# Mutating a nanobody against a Kribbella CBS domain protein

Our target was a CBS domain protein from Kribbella: MAELVVGAIMTRNPVAVRPGTLFKDVVCALLAGEVCAVPVIDEGRKLVGIVAEGDILANLEFHGGLDPAPILRTGDGRKRWRMAAATTAAELMANAPCVVRVDTCTDRAARALAHSRQHLLCVVDNELRLVGVVTARNLLTLYQRSDDSIAAEVTALLTAHQGRPARTPADITINVCHGVVVLAGSLTYRSRVEQAGLVTSHVAGVVAVHNQLTYEVDDMLVTGF

Our starting nanobody, numbered sequentially along the chain, was: QVQLQESGGGLVQPGGSLRLSCAASGRTSSIYSMGWFRQAPGKGREFVASITSSFSYTDYTDSVKGRFTISRDNAKNTMYLQMNNLKPEDTATYYCARGDVNQLLRDEEDVDHWGQGTQVTVSS

This is the structural model for those sequences.
Amino acid sequence: MAELVVGAIMTRNPVAVRPGTLFKDVVCALLAGEVCAVPVIDEGRKLVGIVAEGDILANLEFHGGLDPAPILRTGDGRKRWRMAAATTAAELMANAPCVVRVDTCTDRAARALAHSRQHLLCVVDNELRLVGVVTARNLLTLYQRSDDSIAAEVTALLTAHQGRPARTPADITINVCHGVVVLAGSLTYRSRVEQAGLVTSHVAGVVAVHNQLTYEVDDMLVTGF
Amino acid sequence: QVQLQESGGGLVQPGGSLRLSCAASGRTSSIYSMGWFRQAPGKGREFVASITSSFSYTDYTDSVKGRFTISRDNAKNTMYLQMNNLKPEDTATYYCARGDVNQLLRDEEDVDHWGQGTQVTVSS
């Protein structure tokens, strides 16, 4: 099964900076990349951190650290005050980057991105070297898939059942229009109907699944507890 | 295909200490996060602590800061939670949690794999 992975949609050769990169050059990198955060890498391209727009804006918030330290010292307030004097990428790095692998599934990446404050995922190889980045715009390209491409993948998935006889596509009618998948036909077991809907809903670019499959035998009935 | 096995739970008096362990087996990757969630009787599962595989970033729920320390041993593929100065409100089933990305766990939605849980009871 060929599930879409981050490697298929990531921005390759992303804009990145070094720990010694000066403040204004970090700002230039953010603006040039049109991103809310920029990775920090070493000479071997190993990821060492990330600088987000918010990390930079502490400078403006506290006038380069000339403001007095916050009187009521919350963890975030005092940290932002100390960062206001930062002049290099190394000093600007405040929070862990969100890191994924090239083979991370796109739905998992979407979940990670939704929970990210930095709105950017760093994509690395097995040696922690930066090979790409993923933003929301990269994920939105999944919806550019044609209906025919979606239908082909759904057909392949629904005909390929591991460890048992596959039902042919002739028993399931698959129609895709504007990313909405309609499944129709009759299968033997309710569990197979439910599985078909679930598998289809995980295909990248699918907007909705209208599962109109019927079954002959309800093999999911509970006869106790 | 990651399996998580907790150990180290038990009964302890208030003020005591326990060390929880979580060993991961199966397909391993250098890019992950791990953490602990807990569930007291009649309550939902809540975040306790998390650690990332890279950069060793940690986070803790407020009620355990200064008392609990999360750590990991990459050679043993094991995560630990050192729990000191235990209080009756720490009584719960503690679940090991693992995410398939390097992102601190904070919500159940961040978790890709769960352990079976280990009981910690703090009473005199």
């Amino acid at each position: 099964m060929a599930e879409l992975v981050v490697g298929a949609i990531m921005t390759r050769n992303p804009v990145a900076v070094r720990p010694g990169t000066l403040f204004k050059d970090v700002v230039c990198a953010l603006l040039a990349g049109e991103v809310c955060a920029v990775p920090v890498i070493d000479e071997g391209r190993k990821l060492v951190g990330i600088v987000a727009e918010g990390d930079i804006l502490a400078n403006l918030e506290f006038h380069g650290g000339l403001d007095p330290a916050p009187i009521l010292r919350t963890g975030d307030g005092r940290k932002r005050w100390r960062m206001a004097a930062a002049t290099t990428a190394a000093e600007l790095m405040a929070n862990a980057p969100c890191v994924v692998r090239v083979d991370t599934c796109t739905d998992r990446a979407a979940r990670a991105l939704a929970h990210s404050r930095q709105h950017l995922l760093c994509v690395v190889d097995n040696e922690l070297r930066l090979v790409g980045v993923v933003t929301a715009r990269n994920l939105l390209t999944l919806y550019q898939r044609s209906d025919d491409s979606i239908a082909a993948e759904v057909t392949a998935l629904l005909t390929a059942h591991q460890g048992r006889p596959a039902r042919t596509p002739a028993d399931i009618t698959i129609n895709v229009c504007h990313g909405v998948v309609v499944l129709a036909g009759s299968l033997t077991y309710r569990s197979r109907v439910e599985q078909a809907g679930l598998v289809t809903s995980h295909v990248a670019g699918v907007v909705a699944v209208h599962n109109q499959l019927t079954y002959e035998v309800d093999d999911m009935l509970v006869t106790g507890f | 295909q990651v399996q998580l096995q907790e150990s180290g739970g038990g009964l302890v008096q208030p003020g005591g200490s326990l060390r929880l362990s979580c060993a991961a087996s199966g397909r391993t990757s250098s890019i992950y996060s791990m953490g602990w969630f807990r569930q007291a009787p009649g309550k939902g599962r809540e975040f306790v602590a998390s650690i990332t595989s890279s950069f060793s970033y940690t986070d803790y729920t407020d009620s355990v800061k200064g008392r609990f320390t999360i750590s990991r041993d990459n050679a043993k593929n094991t995560m630990y939670l050192q729990m000191n100065n235990l209080k009756p409100e720490d009584t719960a089933t503690y679940y090991c949690a693992r995410g398939d990305v390097n992102q601190l766990l904070r919500d159940e939605e961040d978790v890709d794999h769960w352990g079976q849980g280990t009981q910690v009871t703090v009473s005199s």

Every structure and outcome here was computed by a predictive model, not measured.

## Step 1: p.Asp112Thr

We began in the binder's CDR3, where Asp112 lay against target Arg108 and formed salt bridges with both Arg108 and Arg111. With threonine there, predicted binding was far weaker. The model could no longer place the nanobody reliably, probably because a neutral side chain could not balance those arginines.

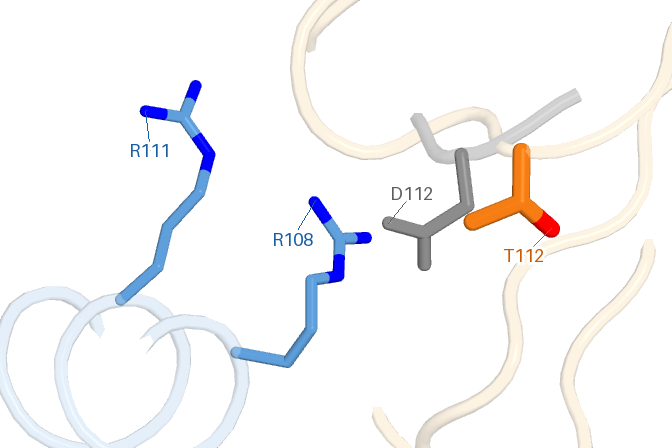
Here is p.Asp112Thr, with the old side chain gray, the new one orange, and target Arg108 and Arg111 blue. Dashes in these pictures mark polar contacts in a single prediction; the description keeps to bonds found in a majority of the models.

## Step 2: p.Ser29Tyr

Over in CDR1, Ser29, which hydrogen-bonded to target Arg101, became tyrosine. Predicted affinity decreased sharply, so we kept the starting sequence. No dependable pose emerged, but a plausible reading was that the large ring could not fit where a small hydroxyl had served.

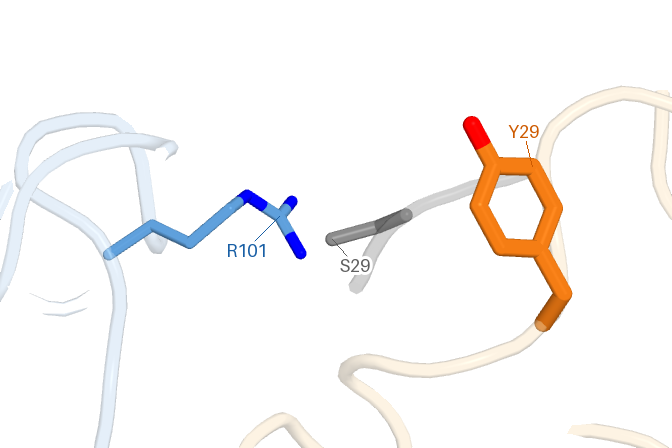
The p.Ser29Tyr variant is laid onto the earlier design's pose, beside target Arg101.

## Step 3: p.Glu109Trp

Next, tryptophan replaced CDR3's Glu109, whose backbone hydrogen-bonded to target Arg111. This design came out ahead in the prediction and became the parent sequence, the one we built on. Trp109 rested against target His115, suggesting that a broad aromatic face on this helix was worth more than the earlier hydrogen bond.

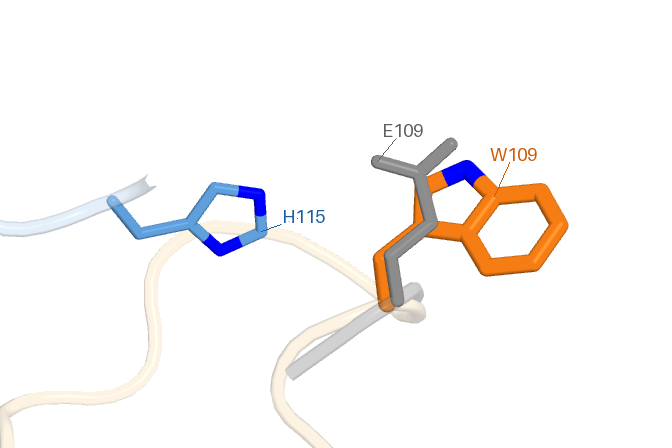
We see p.Glu109Trp with target His115.

## Step 4: p.Asp112Thr

On the new parent sequence, threonine again replaced the binder's Asp112, which still paired with target Arg108 and Arg111. Once more, predicted binding was greatly reduced. The model found no convincing arrangement, so the tryptophan apparently could not make up for losing this acid.

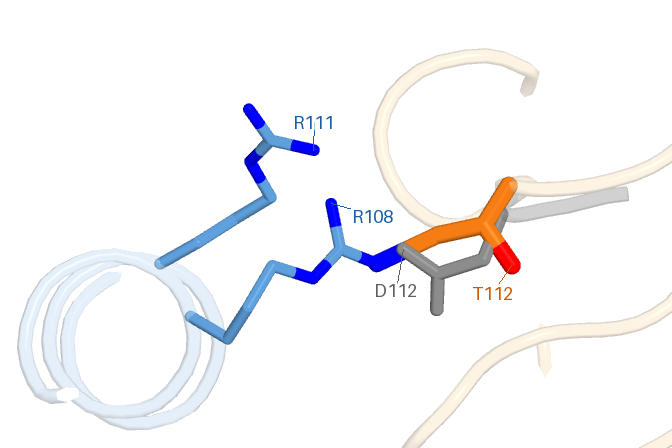
This view shows p.Asp112Thr with target Arg108 and Arg111.

## Step 5: p.Ile31Val, p.Tyr57Phe and p.Asn102Ser

Here each binding loop changed. In CDR1, Ile31 touched target Val99, Arg101, Val124 and Leu128; in CDR2, Tyr57 lay on target Asn95 and Ala96. In CDR3, Asn102 hydrogen-bonded to the backbone of target Pro97 and sat against Val99, bonding to it backbone to backbone.

Predicted affinity increased, and all three mutations entered the parent sequence. Val31 kept target Val99 and Arg101, Phe57 kept both neighbors, and Ser102 retained only the Val99 interactions. The binder's Asp110 also lost its packing against target His115. Smaller side chains may have fitted more comfortably, but the contacts did not explain the gain, and no single mutation could take the credit.

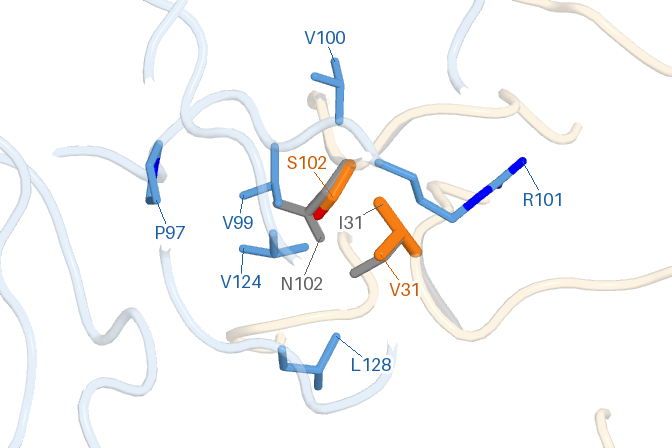
Mutations p.Ile31Val and p.Asn102Ser appear among target Pro97, Val99, Val100, Arg101, Val124 and Leu128.

## Step 6: p.Ser30Gln

Back in CDR1, Ser30, which only grazed target Leu128, became glutamine. Predicted binding was essentially unchanged, and serine stayed. The longer side chain did settle against Leu128, so here we saw that an added contact need not bring an advantage.

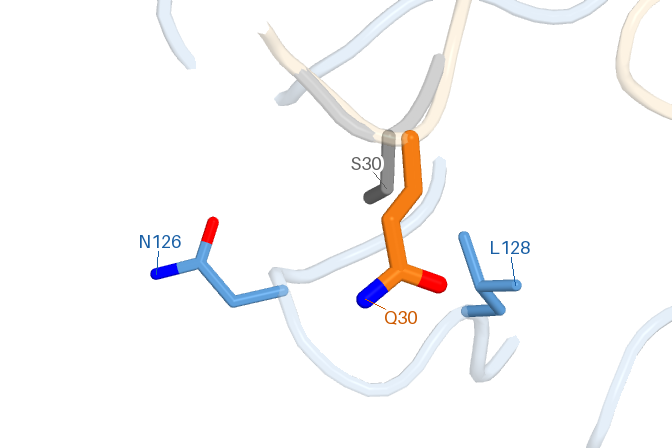
Here p.Ser30Gln is drawn with target Asn126 and Leu128.

## Step 7: p.Phe57Met, p.Asp100Asn and p.Asp110Ser

This step altered the binder's Phe57, which lay on target Asn95 and Ala96, and two CDR3 acids. Asp100 brushed target Arg101 and Arg108, while Asp110 hydrogen-bonded to target His115 and, through its backbone, to Arg108.

By the model, this variant was far less likely to bind, and it had no trustworthy pose. Removing two negative charges near arginines may have hurt, as may losing the ring; we could not separate those effects.

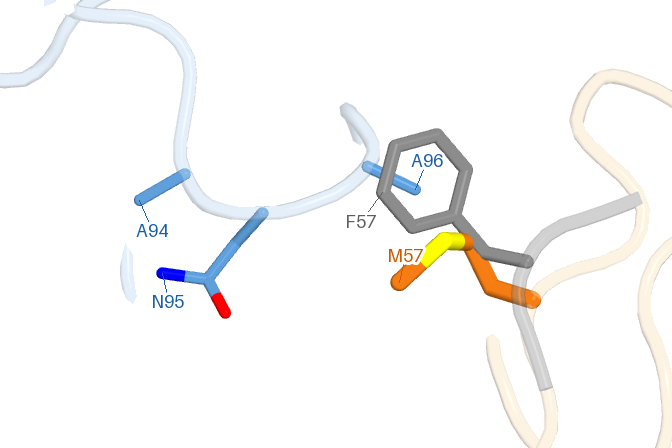
The close-up shows p.Phe57Met with target Ala94, Asn95 and Ala96.

## Step 8: p.Ser54Leu

In CDR2, leucine replaced Ser54, which scarcely reached target Val99. Predicted binding was stronger, and the mutation joined the parent sequence. Leu54 nestled against target Val99 and Leu128, probably burying a hydrophobic patch that the small, polar serine had left uncovered.

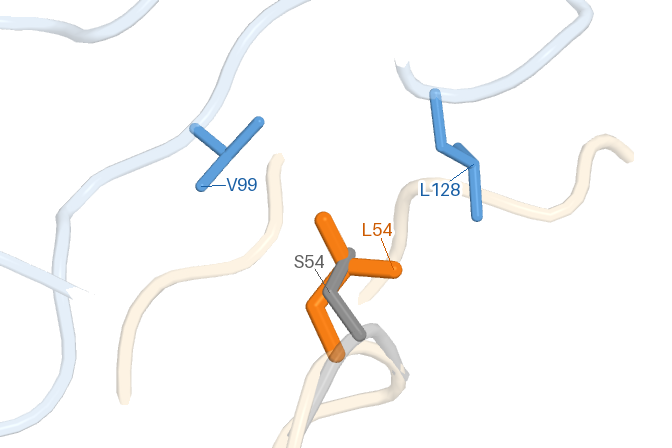
We see p.Ser54Leu beside target Val99 and Leu128.

## Step 9: p.Gln103Tyr

Then tyrosine replaced CDR3's Gln103, which touched target Cys98 and Ala112 and hydrogen-bonded to the Ala112 backbone. The variant came out far behind in the prediction. Tyr103 kept only the Cys98 contact. The likely lesson was that glutamine's flexible amide reached a backbone partner that the rigid ring could not.

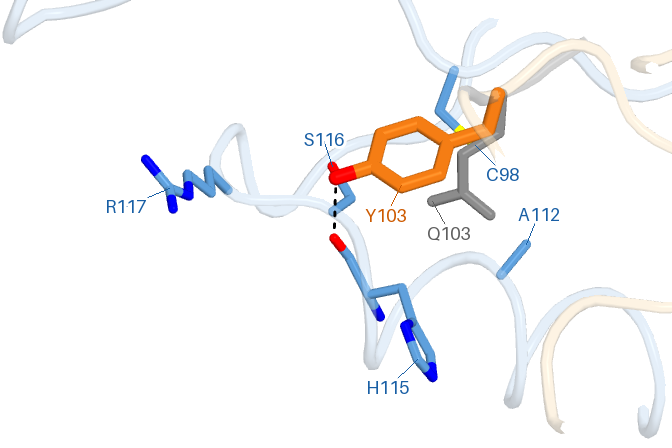
Target Cys98, Ala112, His115, Ser116 and Arg117 are drawn around p.Gln103Tyr.

## Step 10: p.Asp110Ser

This time the binder's Asp110, hydrogen-bonded to target His115 and through its own backbone to Arg108, changed alone to serine. Predicted binding was reduced, and we kept the aspartate. Ser110 made only glancing contact with His115, which picked up a hydrogen bond from the binder's Asp107 instead. That substitute apparently did not repay the loss.

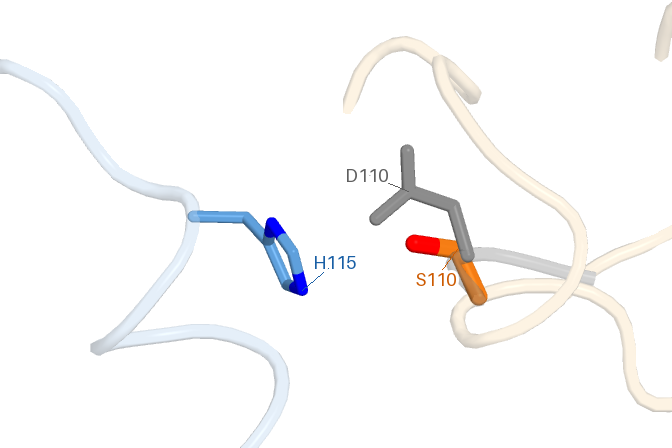
This is p.Asp110Ser next to target His115.

## Step 11: p.Val31Asp

By now, CDR1's Val31 lay along target Val99, Val100 and Arg101. With aspartate in its place, predicted affinity decreased steeply. The nanobody adopted a different pose, in which Asp31 formed a salt bridge with target Arg108 and touched Arg111. Presumably a charge was costly against the valine-rich strand, and a new salt bridge elsewhere was poor compensation.

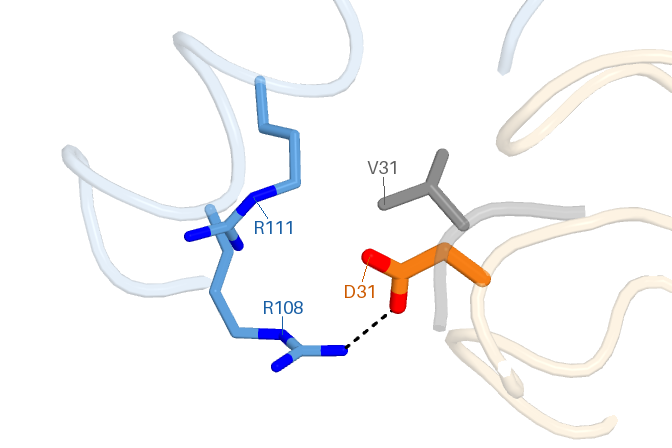
For p.Val31Asp, the old binder is laid onto the new pose, with target Arg108 and Arg111.

## Step 12: p.Asp100Glu, p.Gln103Tyr and p.Leu104Pro

All these mutations fell in CDR3. Asp100 skimmed target Arg101 and Arg108, Gln103 held target Cys98 and Ala112, and Leu104 had no consistent partner. Predicted binding was much weaker than for the parent sequence.

Glu100 grazed target Arg108, Pro104 found no lasting contact, and Tyr103 touched target Cys98, Ala112 and His115 without the hydrogen bond. The binder's Ser102 gained a bond to the target's Val99 backbone, but Ser29 lost packing against target Arg101, as did Val31 and Val101 against target Val100. Tyrosine alone had already been costly, and proline may also have strained the loop.

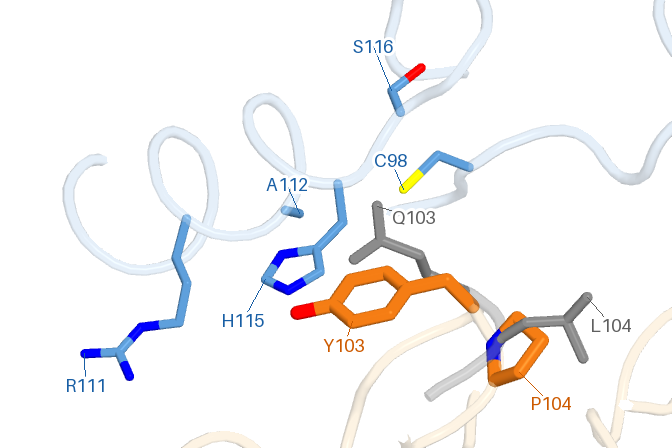
Mutations p.Gln103Tyr and p.Leu104Pro appear with target Cys98, Arg111, Ala112, His115 and Ser116.

## Step 13: p.Gln103Asp, p.Leu105Pro and p.Trp109Glu

We stayed in CDR3, where Gln103 engaged target Cys98 and Ala112, Leu105 made no regular contact, and Trp109 leaned on target His115. The combination fell far behind in the prediction.

Asp103 touched only target Cys98, Pro105 had no stable partner, and Glu109 recovered its backbone bond to target Arg111. Losing the glutamine's hydrogen bond and undoing step 3 could both have contributed; the proline's share was unknown.

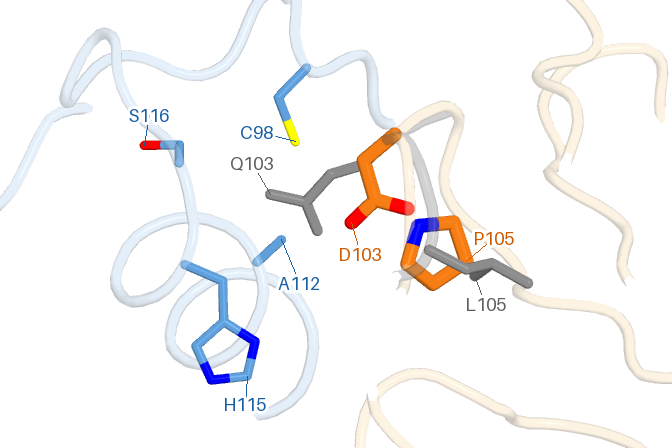
Here are p.Gln103Asp and p.Leu105Pro with target Cys98, Ala112, His115 and Ser116.

## Step 14: p.Asp100Glu

Next, the binder's Asp100, at the fringe of target Arg101 and Arg108, was lengthened to glutamate on its own. Predicted affinity stayed about level, and the parent sequence stood. Glu100 remained marginal to both arginines, while the binder's Val101 gained contact with target Ala112 and its Asp112 lost the salt bridge to target Arg111. Perhaps those shifts offset each other, or neither mattered much.

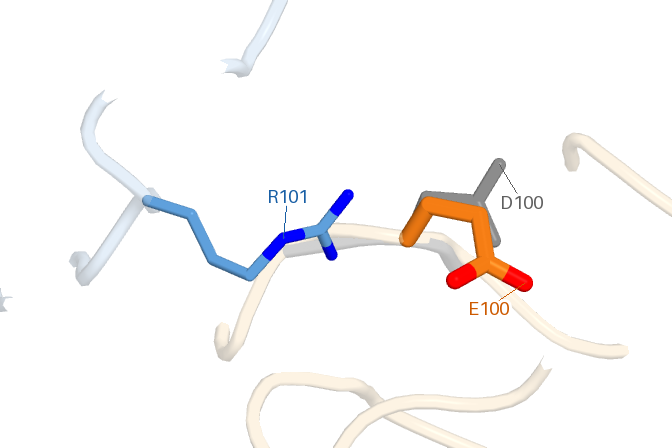
We see p.Asp100Glu with target Arg101.

## Step 15: p.Ser102Tyr

Tyrosine then replaced CDR3's Ser102, which sat against target Val99 and shared a backbone hydrogen bond with it. The model rated this variant much less likely to bind and could not settle on a pose. Asparagine and serine had both fitted, so the closely paired backbones probably left too little room for a ring.

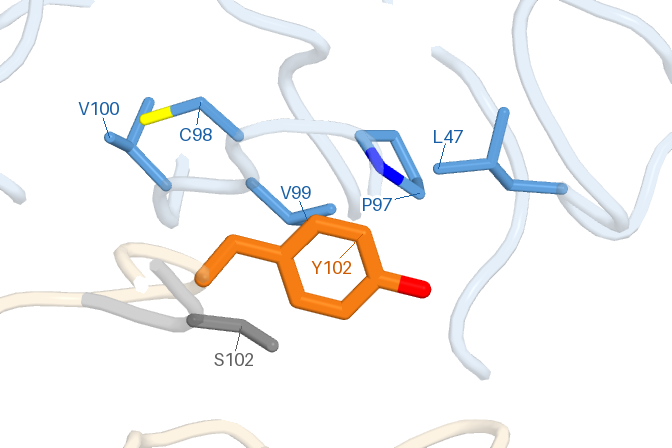
The p.Ser102Tyr variant is laid onto the earlier design's pose, with target Leu47, Pro97, Cys98, Val99 and Val100.

## Step 16: p.Gln103Ile

We returned to the binder's Gln103, with its contacts to target Cys98 and Ala112 and its bond to the Ala112 backbone. With isoleucine there, predicted binding was weaker. Ile103 touched both residues and added target Ser116, but its side chain could not hydrogen-bond. Packing alone seemed an incomplete replacement.

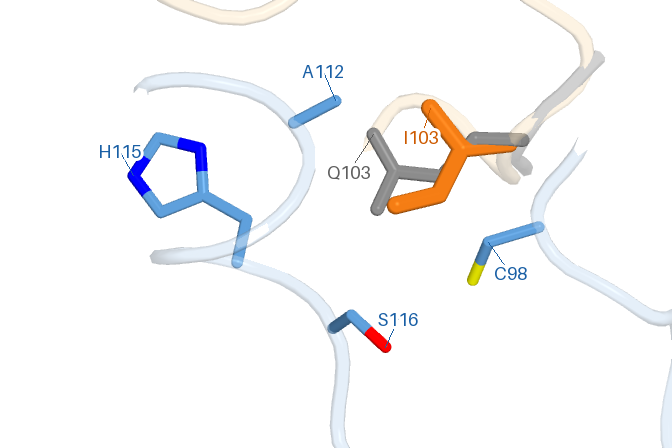
This view shows p.Gln103Ile with target Cys98, Ala112, His115 and Ser116.

## Step 17: p.Gly99Ser, p.Asp100Glu and p.Gln103Tyr

Before these CDR3 mutations, Gly99 lightly touched target Arg108, Asp100 brushed target Arg101 and Arg108, and Gln103 held target Cys98 and Ala112. Predicted affinity decreased, leaving the parent sequence in place.

Ser99 hydrogen-bonded to target Arg108, Glu100 grazed it, and the binder's Val101 gained target Ala112. Tyr103 lay against target Cys98 and His115, again without glutamine's bond. The setback was milder than with tyrosine alone, possibly through the new Arg108 bond, although p.Gly99Ser was never tested by itself.

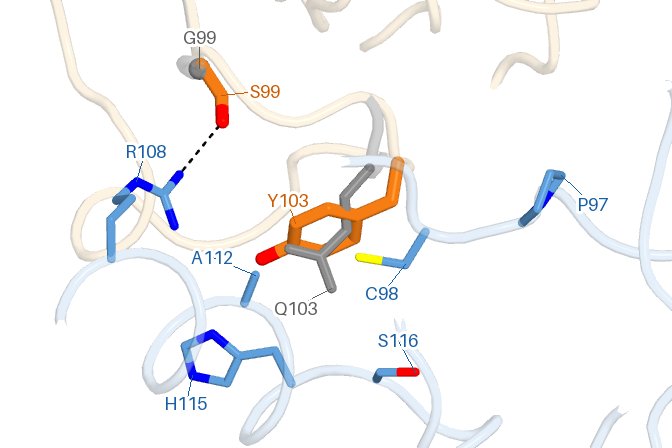
Mutations p.Gln103Tyr and p.Gly99Ser appear with target Pro97, Cys98, Arg108, Ala112, His115 and Ser116.

## What the predictions favored

The best design was the parent sequence from step 8, carrying p.Ile31Val, p.Ser54Leu, p.Tyr57Phe, p.Asn102Ser and p.Glu109Trp. Its predicted binding was far stronger than the starting nanobody's, and its interface was confidently modelled, even with the binder's Arg106 near the like charge of target Arg117.

Its sequence was: QVQLQESGGGLVQPGGSLRLSCAASGRTSSVYSMGWFRQAPGKGREFVASITSLFSFTDYTDSVKGRFTISRDNAKNTMYLQMNNLKPEDTATYYCARGDVSQLLRDEWDVDHWGQGTQVTVSS

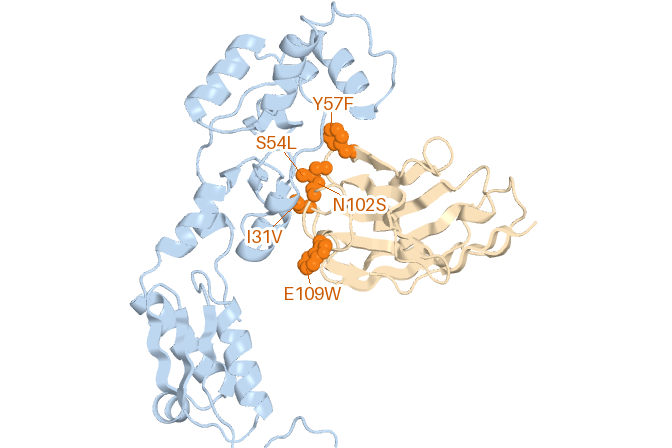
The whole final complex shows the target in pale blue and the binder in pale orange, with side chains that differ from the start as orange spheres.

So what did this target want? Along its strands and neighboring loops, the predictions favored hydrophobic binder residues: Val31 on target Val99 through Arg101, Leu54 on Val99 and Leu128, and Phe57 on Asn95 and Ala96. The binder's Phe55, on target Leu47, Val48 and Pro97, and Val101, on target Val100 and Arg108, fitted that pattern but were never varied. Compact polar side chains suited binder position 29, bonded to target Arg101, and position 102, paired with the target's Val99 backbone.

Along the target's helix, the predictions favored the binder's Gln103 for its bond to the Ala112 backbone, an aromatic Trp109 and a hydrogen-bonding Asp110 at His115, and an acidic Asp112 facing Arg108 and Arg111. Binder positions 30 and 100 each tolerated the single change tried, without benefit.

The things to avoid, by the model, were bulky rings at binder positions 29 and 102, a negative charge at 31, loss of the aspartate at 110 or 112, and trading Gln103's hydrogen bond for extra packing.